# Mutating a minibinder against an IS200-like transposase domain

The target is a transposase IS200-like domain-containing protein from Bacteroidota.

Target sequence: MGQSLSQMYIHLVFGTKGRNNYLTPAIEKRVHAYLAGTLQQYESPALIINSVPDHVHILFRLSKNYALAKIVEEVKKESSKWIKTIEGGTKLFKWQIGYGAFSVSSSKVEVVKRYIENQKEHHGYQTFQEEIEQFATEYVIIEYDPKYFWD

Starting binder: MLTIEEIMEKLNAVRLEKDSNGDYILYLSDDDDDDDSRYKEAYVFKSSDDDYLVVLRDYTGVVTIVYKF

Predicted starting complex, target first:
């Protein structure tokens, strides 16, 4: 019996539809827990999840058995459905259609983890749109189209 | 499958809160000043397999451990 070594980290980012402030303090902790639970069911355990009212950041280890797009689709679909059922959640809740997902080398995991830990302080001075534009520039993102990403 | 009471016993939970949709929050400490307590609460969801999915949340506000009972 052989071993295959696969250890791939993903920094996943997506916001609420229209960047509405639906991720309130009243539900935030439960939403993070639900996202983590769903990721675990797809063999893709989260290392850290944090959010501000209009978007969420997740660092997780990608399963070798599921496509990224499938994992993200299920995470967004199941959490959106669940958020509409909880006390403090809104029936109007929707995630944006798109997402940002960026590979993280093992040597950068702790740097990205600290960036995610500090999201509430970070967004005292930077909007979600400004953050994504910065990612597009710094990582030379080939297919970023703000007309479609922010839909 | 364990009952919510059996899960409370396994986690040494001190209080539970039930959401209107049937999920639970288990509180693992009643002392906010306990710096040695790594986990303050556990979130309990019913999985698609009729098992409970239990997510422990650490003091930093991020998820650390997921169990299925």
């Amino acid at each position: 019996m052989g071993q295959s070594l696969s250890q791939m980290y993903i920094h996943l980012v997506f916001g609420t539809k229209g960047r509405n402030n639906y991720l309130t303090p009243a539900i935030e902790k439960r939403v993070h827990a639900y996202l983590a639970g769903t990721l675990q069911q797809y063999e893709s355990p989260a290392l850290i999840i944090n959010s501000v009212p209009d978007h969420v950041h997740i660092l997780f280890r990608l399963s070798k058995n599921y496509a990224l797009a499938k994992i993200v689709e299920e995470v967004k679909k199941e959490s959106s459905k669940w958020i509409k059922t909880i006390e403090g959640g809104t029936k109007l809740f929707k995630w944006q259609i798109g997402y940002g997902a960026f590979s993280v080398s093992s040597s950068k995991v702790e740097v990205v983890k600290r960036y995610i830990e500090n999201q509430k302080e970070h967004h005292g001075y930077q909007t979600f749109q400004e953050e994504i534009e910065q990612f597009a520039t710094e990582y030379v993102i080939i297919e970023y189209d703000p007309k479609y990403f922010w839909d | 499958m364990l009952t919510i009471e059996e899960i409370m016993e396994k986690l040494n939970a001190v209080r539970l809160e039930k959401d209107s949709n049937g999920d639970y929050i288990l509180y693992l400490s009643d002392d906010d000043d306990d710096d040695d307590s790594r986990y303050k609460e556990a979130y309990v969801f019913k999985s698609s397999d009729d098992d409970y999915l239990v997510v422990l949340r650490d003091y930093t506000g991020v998820v650390t451990i997921v169990y299925k009972f």

All structures and binding outcomes here are computed predictions, not measurements.

## Trial 1: S47T + V66I

Benchmarked against the starting design, our first incumbent, S47T + V66I ranks far lower for predicted binding. Originally, the binder's loop residue S47 grazes target Q41, and its strand residue V66 rests against target Q40. Each mutation adds just a methyl group, yet the variant has no reliable docked structure, so the contacts cannot say which is responsible.

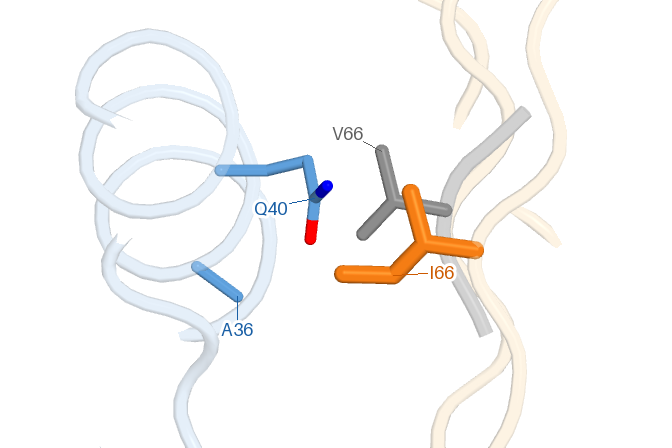
V66I beside target A36 and Q40, with the old side chain in gray, the new one in orange and target residues in blue. These views use one predicted model apiece and draw its polar contacts as dashes; the text follows the consensus of the predictions, so the two can differ.

## Trial 2: E41G + R57E

E41G + R57E is likely, relative to the incumbent, to be very detrimental to binding. Both positions lie on binder strands near target K29: E41 forms a salt bridge with it, while R57 presses a like charge against it. Moving the acid to position 57 looks reasonable, but no trustworthy complex emerges. Glycine removes the existing bridge and may also loosen the strand.

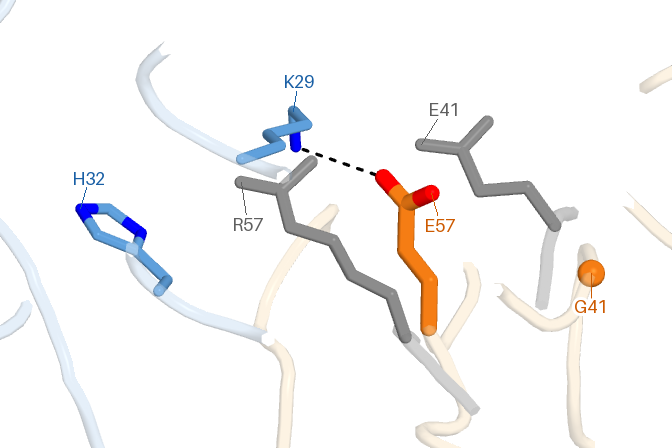
R57E and E41G with target K29 and H32.

## Trial 3: R57M + V62E

Applied to this binder, R57M + V62E is predicted to benefit binding. Methionine removes the positive charge beside target K29 and lies against H32 and A33 on the same helix. In the binder's loop, E62 keeps valine's contact with target I48 and adds a salt bridge to K113. Both changes plausibly improve the charge match, and the pair enters the incumbent together.

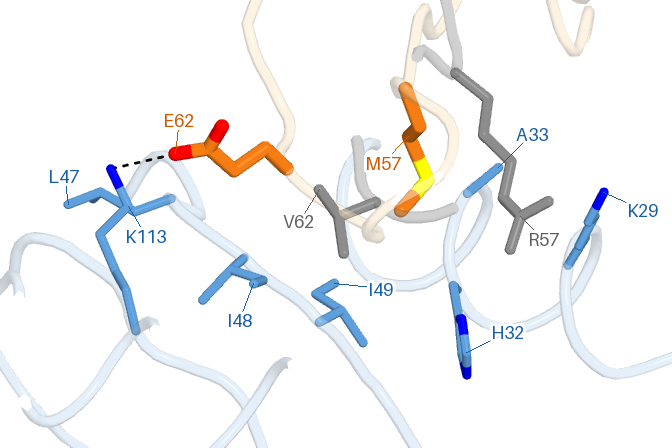
R57M and V62E among target K29, H32, A33, I48 and K113.

## Trial 4: D19M + L53Q

Against the incumbent, D19M + L53Q ranks higher for predicted binding. The binder's D19 has a salt bridge to target R30 but also sits near the like-charged E87; methionine gives up both and only brushes R30. On another strand, L53 leans on target Q41, whereas Q53 settles over G37 and hydrogen-bonds to its backbone, which glycine leaves accessible. Either change could supply the gain, and both are kept.

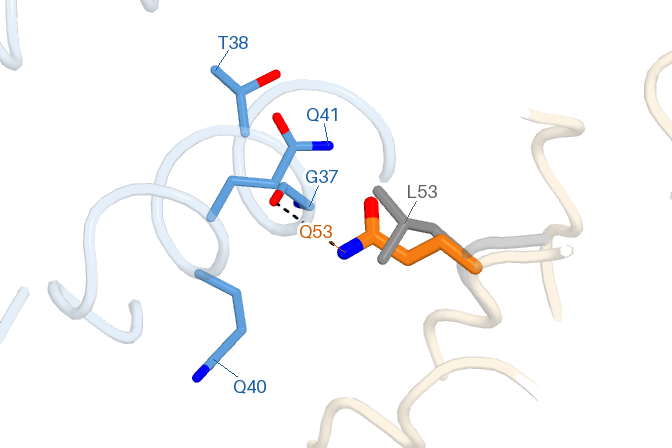
L53Q with target G37, T38, Q40 and Q41.

## Trial 5: S47R

S47R is likely to improve binding over the incumbent. The short serine has no lasting contact from its loop. Arginine reaches the target helix, lies along Y34 and Q41, and hydrogen-bonds to Y34, T38, Q41 and the Y34 backbone. Its length and branched, donor-rich tip appear well suited to this polar patch. R47 is carried forward.

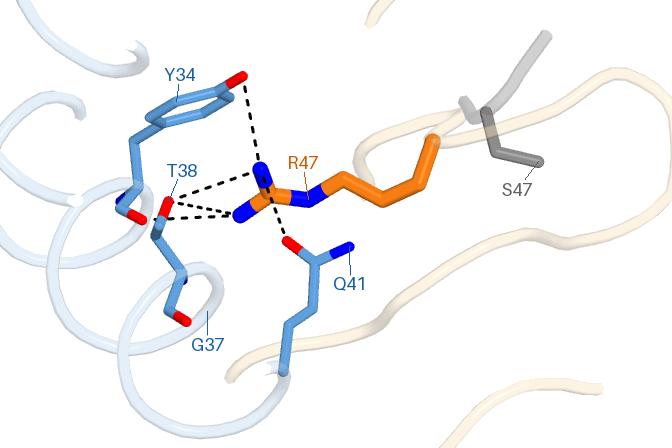
S47R with target Y34, G37, T38 and Q41.

## Trial 6: Y59E

In this binder, Y59E is predicted to be roughly neutral for binding. The loop tyrosine has no steady hold on the target. E59 hydrogen-bonds to target K29, but through its backbone, which requires no particular side chain. The incumbent stays.

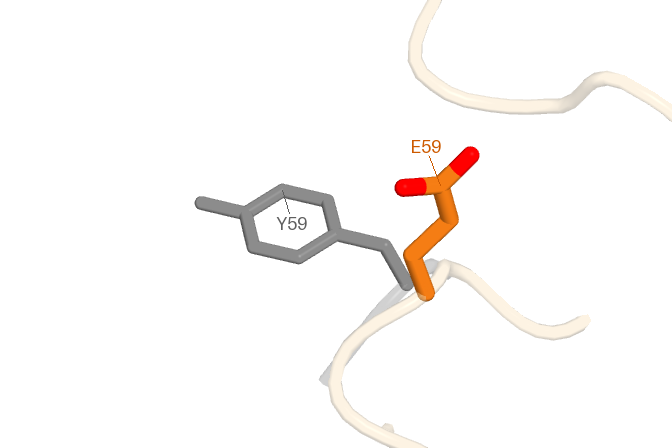
Y59E, with no target residue close enough to draw.

## Trial 7: T60N

Benchmarked against the incumbent, T60N ranks about equally for predicted binding. The binder's loop threonine rests on target E117, and asparagine keeps that contact while adding a hydrogen bond. Such a bond may do little more than replace one with water. T60 remains.

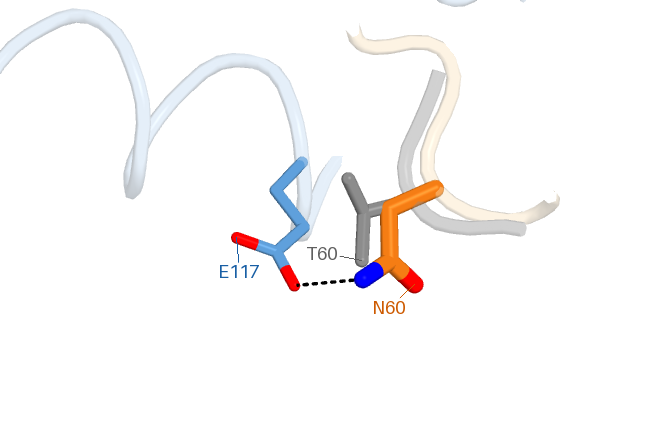
T60N beside target E117.

## Trial 8: R15K + D30N

R15K + D30N is likely neutral for binding relative to the incumbent. Neither the binder's strand position 15 nor its loop position 30 engages the target consistently, before or after. That fits the lack of effect, and neither mutation is kept.

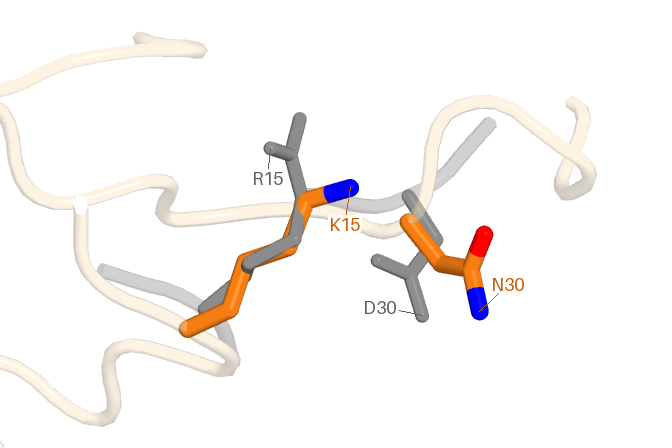
R15K and D30N, with no target residue near enough to show.

## Trial 9: M19L + R47K

Applied to the incumbent, M19L + R47K is predicted to weaken binding. Leucine skims target R30 just as methionine does. Lysine keeps arginine's charge but loses its hydrogen bonds, only grazing target Y34 and Q41, and the binder's Y43 also slips off target K29. Position 47 is the likelier cause, though it is not isolated here. The pair is dropped.

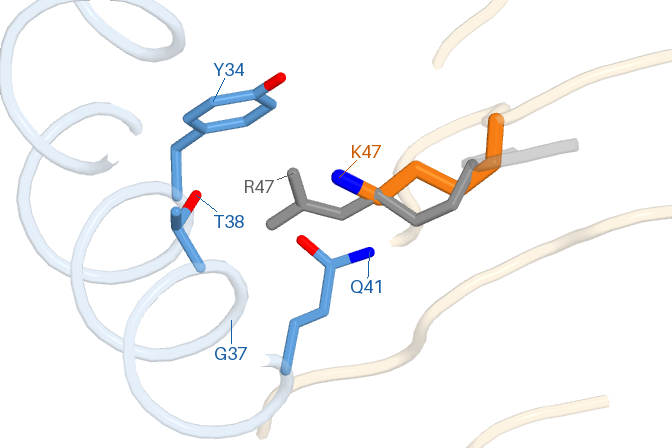
R47K with target Y34, G37, T38 and Q41.

## Trial 10: L56V

Compared with the incumbent, L56V ranks higher for predicted binding. Neither side chain at this strand position makes steady contact with the target. Elsewhere, the backbone of binder Y59 gains a hydrogen bond to target K29, while binder V63 leaves target A36. Valine favors strands and may subtly reshape the sheet, but the contacts do not clearly explain the gain. V56 joins the incumbent.

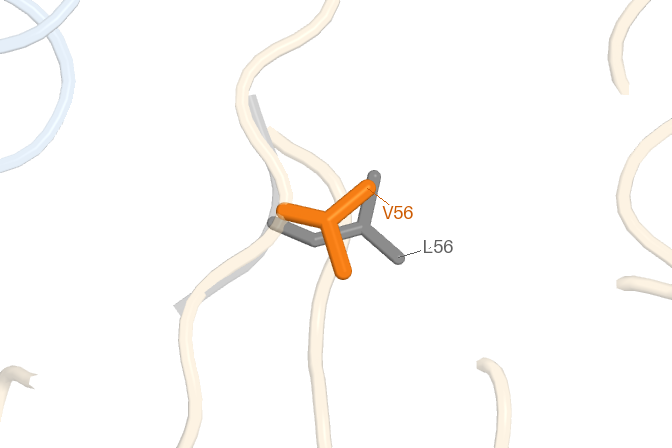
L56V, with no target residue within drawing range.

## Trial 11: F45P

F45P is likely to be far worse for binding than the incumbent. From its strand, the binder's F45 covers target A33, Y34 and W82. Proline retains only Y34, although binder V63 regains target A36. The small ring cannot span this hydrophobic patch, and its missing backbone NH may disrupt the sheet. F45 stays.

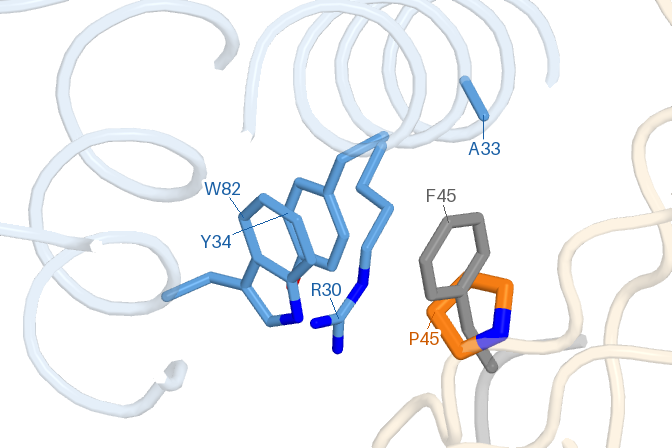
F45P with target R30, A33, Y34 and W82.

## Trial 12: F45Y + Y59H

Applied to this binder, F45Y + Y59H is predicted to leave binding about the same. Tyrosine preserves the packing on target A33, Y34 and W82 and adds hydrogen bonds to the R30 and Y34 backbone. H59 keeps the backbone bond to target K29. Meanwhile, binder R47 gains a salt bridge to target E78, and binder N21 stops resting on target T85. The aromatic ring seems to matter more than the added bonds, and the incumbent stands.

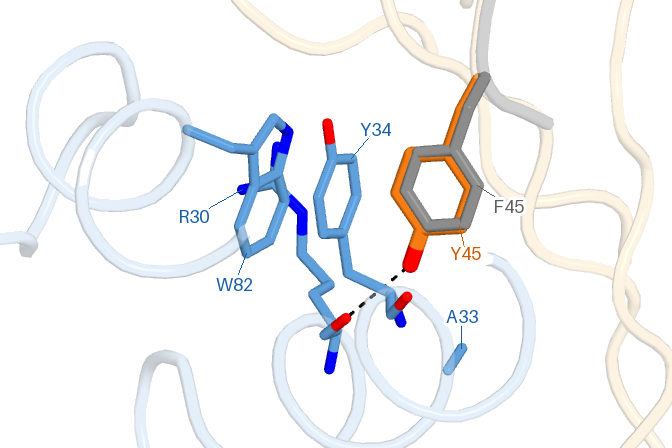
F45Y with target R30, A33, Y34 and W82.

## Trial 13: V66A

Benchmarked against the incumbent, V66A ranks lower for predicted binding. Alanine still meets target Q40, and binder E62 even gains a salt bridge to target R114, so the contacts offer no clear explanation. Alanine may bury less surface or support the strand less well. V66 is retained.

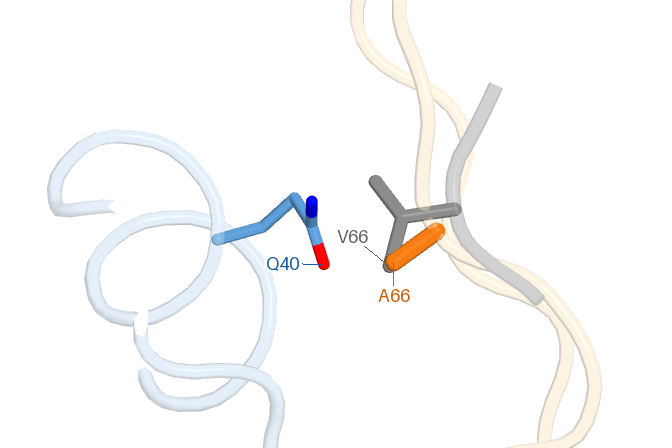
V66A beside target Q40.

## Trial 14: F45K

Relative to the incumbent, F45K is likely to be highly detrimental to binding. It replaces the ring lying on target A33, Y34 and W82 with a flexible, charged chain, and no dependable binding mode is found. Burying a charge there, near target R30, is plausibly costly. The mutation is discarded.

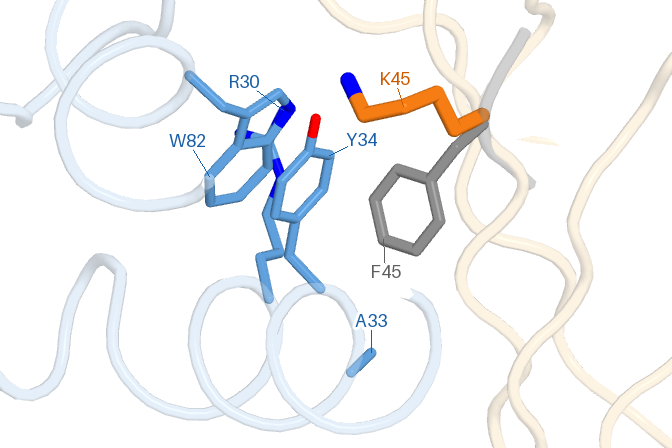
F45K laid onto the earlier design's pose, with target R30, A33, Y34 and W82.

## Trial 15: Y43M + R47E

In this binder, Y43M + R47E is predicted to harm binding greatly. On the binder's strand, Y43 spans target K29, R30 and A33, while methionine misses K29. Glutamate, shorter than arginine and unable to donate hydrogen bonds when charged, holds only target Q41, losing Y34 and T38. Binder V63 returns to target A36, but either mutation's losses could outweigh that. Neither is kept.

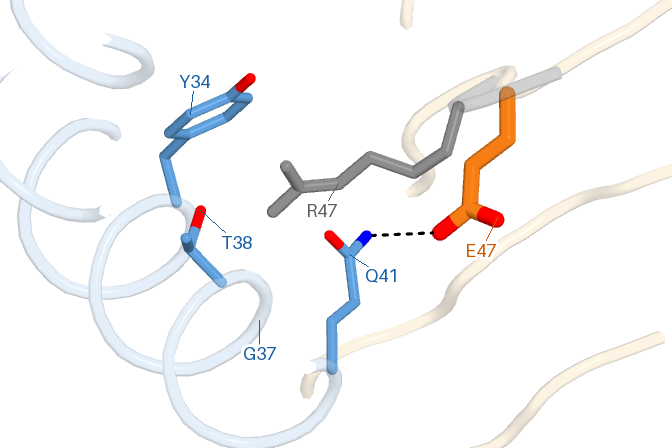
R47E with target Y34, G37, T38 and Q41.

## Trial 16: M57I + V63N

Against the incumbent, M57I + V63N ranks far lower for predicted binding. Branched isoleucine only skims target K29 and A33, giving up methionine's fit against H32 and A33. The binder's loop residue V63 nestles against target A46 and L47 and pairs backbones with L47, whereas polar N63 keeps none of this. Binder M19, Y59 and T60 lose contacts too, suggesting a wider disturbance. The incumbent is unchanged.

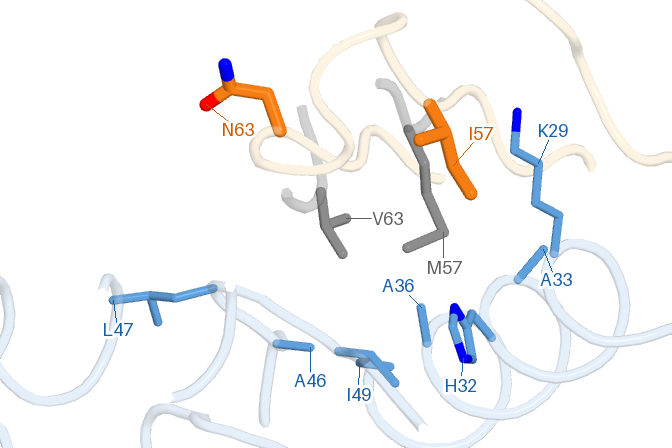
V63N and M57I among target K29, H32, A33, A46 and L47.

## Trial 17: R47H

R47H is likely to weaken binding relative to the incumbent. Histidine still lies on target Y34 and bonds to Q41, but loses arginine's hydrogen bonds to Y34 and T38. Binder V63 picks up target A36 again. As with lysine and glutamate, the replacement appears unable to reproduce arginine's combination of reach and donors. R47 stays.

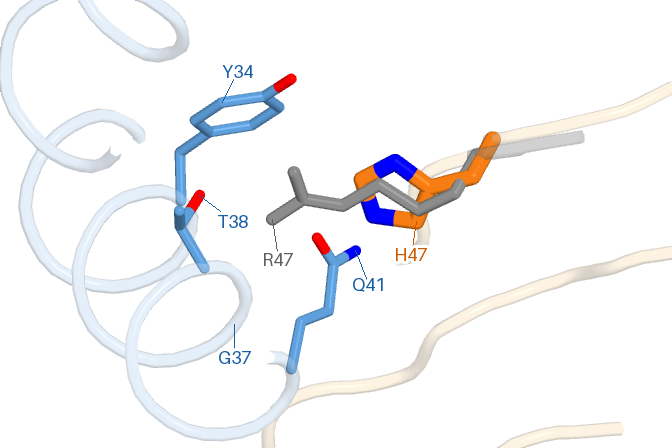
R47H with target Y34, G37, T38 and Q41.

## Trial 18: V55A + V63M

Applied to the incumbent, V55A + V63M is predicted to be strongly detrimental to binding. On the binder's strand, A55 still touches target A33 as valine does, but M63 loses the packing on target A46 and L47 and the backbone pairing. The binder shifts, with M19 and I25 leaving target R30 and M57 leaving H32. Methionine may be too long for its site, though the smaller A55 could contribute. The pair is set aside.

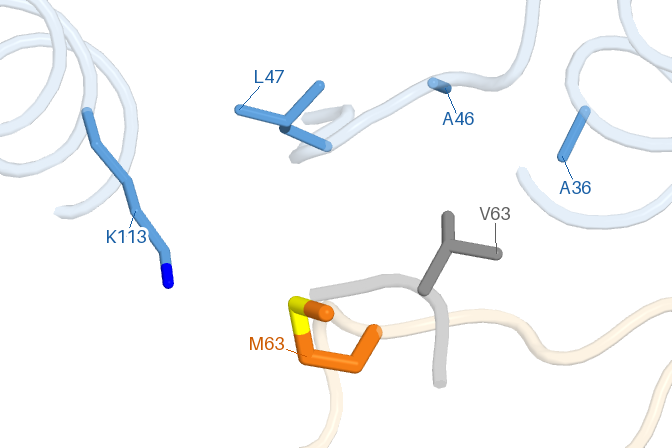
V63M with target A36, A46, L47 and K113.

## The final design

The best design is the incumbent from trial 10, carrying D19M + S47R + L53Q + L56V + R57M + V62E. It ranks far above the start for predicted binding, with a confidently modelled interface.

Final binder: MLTIEEIMEKLNAVRLEKMSNGDYILYLSDDDDDDDSRYKEAYVFKRSDDDYQVVVMDYTGEVTIVYKF

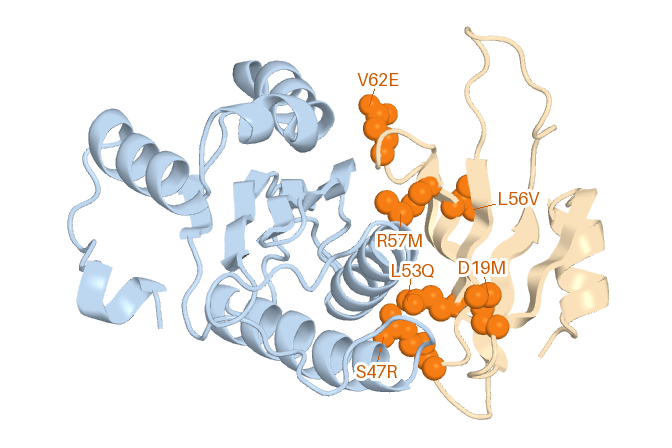
The whole final complex, with the target in pale blue, the binder in pale orange and the side chains that differ from the start as orange spheres.

## What this target wants

The predictions favor a binder sheet laid across the target helix running from K29 to Q41. Binder position 45 wants an aromatic ring over target A33, Y34 and W82, and position 47 wants arginine to reach target Y34, T38 and Q41. Single mutations support both preferences, along with valine over alanine at 66 and valine over leucine at 56.

Evidence from paired mutations is less direct. It favors binder Y43 and M57 along the helix, Q53 at the backbone of target G37, M19 near target R30, and E62 beside target K113. A compact, hydrophobic V63 appears to suit target A46 and L47, where the binder's loop pairs with the target's backbone. Binder N21 and D23 also hydrogen-bond to target T85 and W82, but are never varied.

The predictions argue against proline or lysine at binder position 45, and against trading away R47, even for another basic residue. They also suggest caution with a polar or longer side chain at 63, or glycine at 41. Extra hydrogen bonds at 59 and 60 bring no clear predicted gain, so the side chains that fit the helix deserve attention first.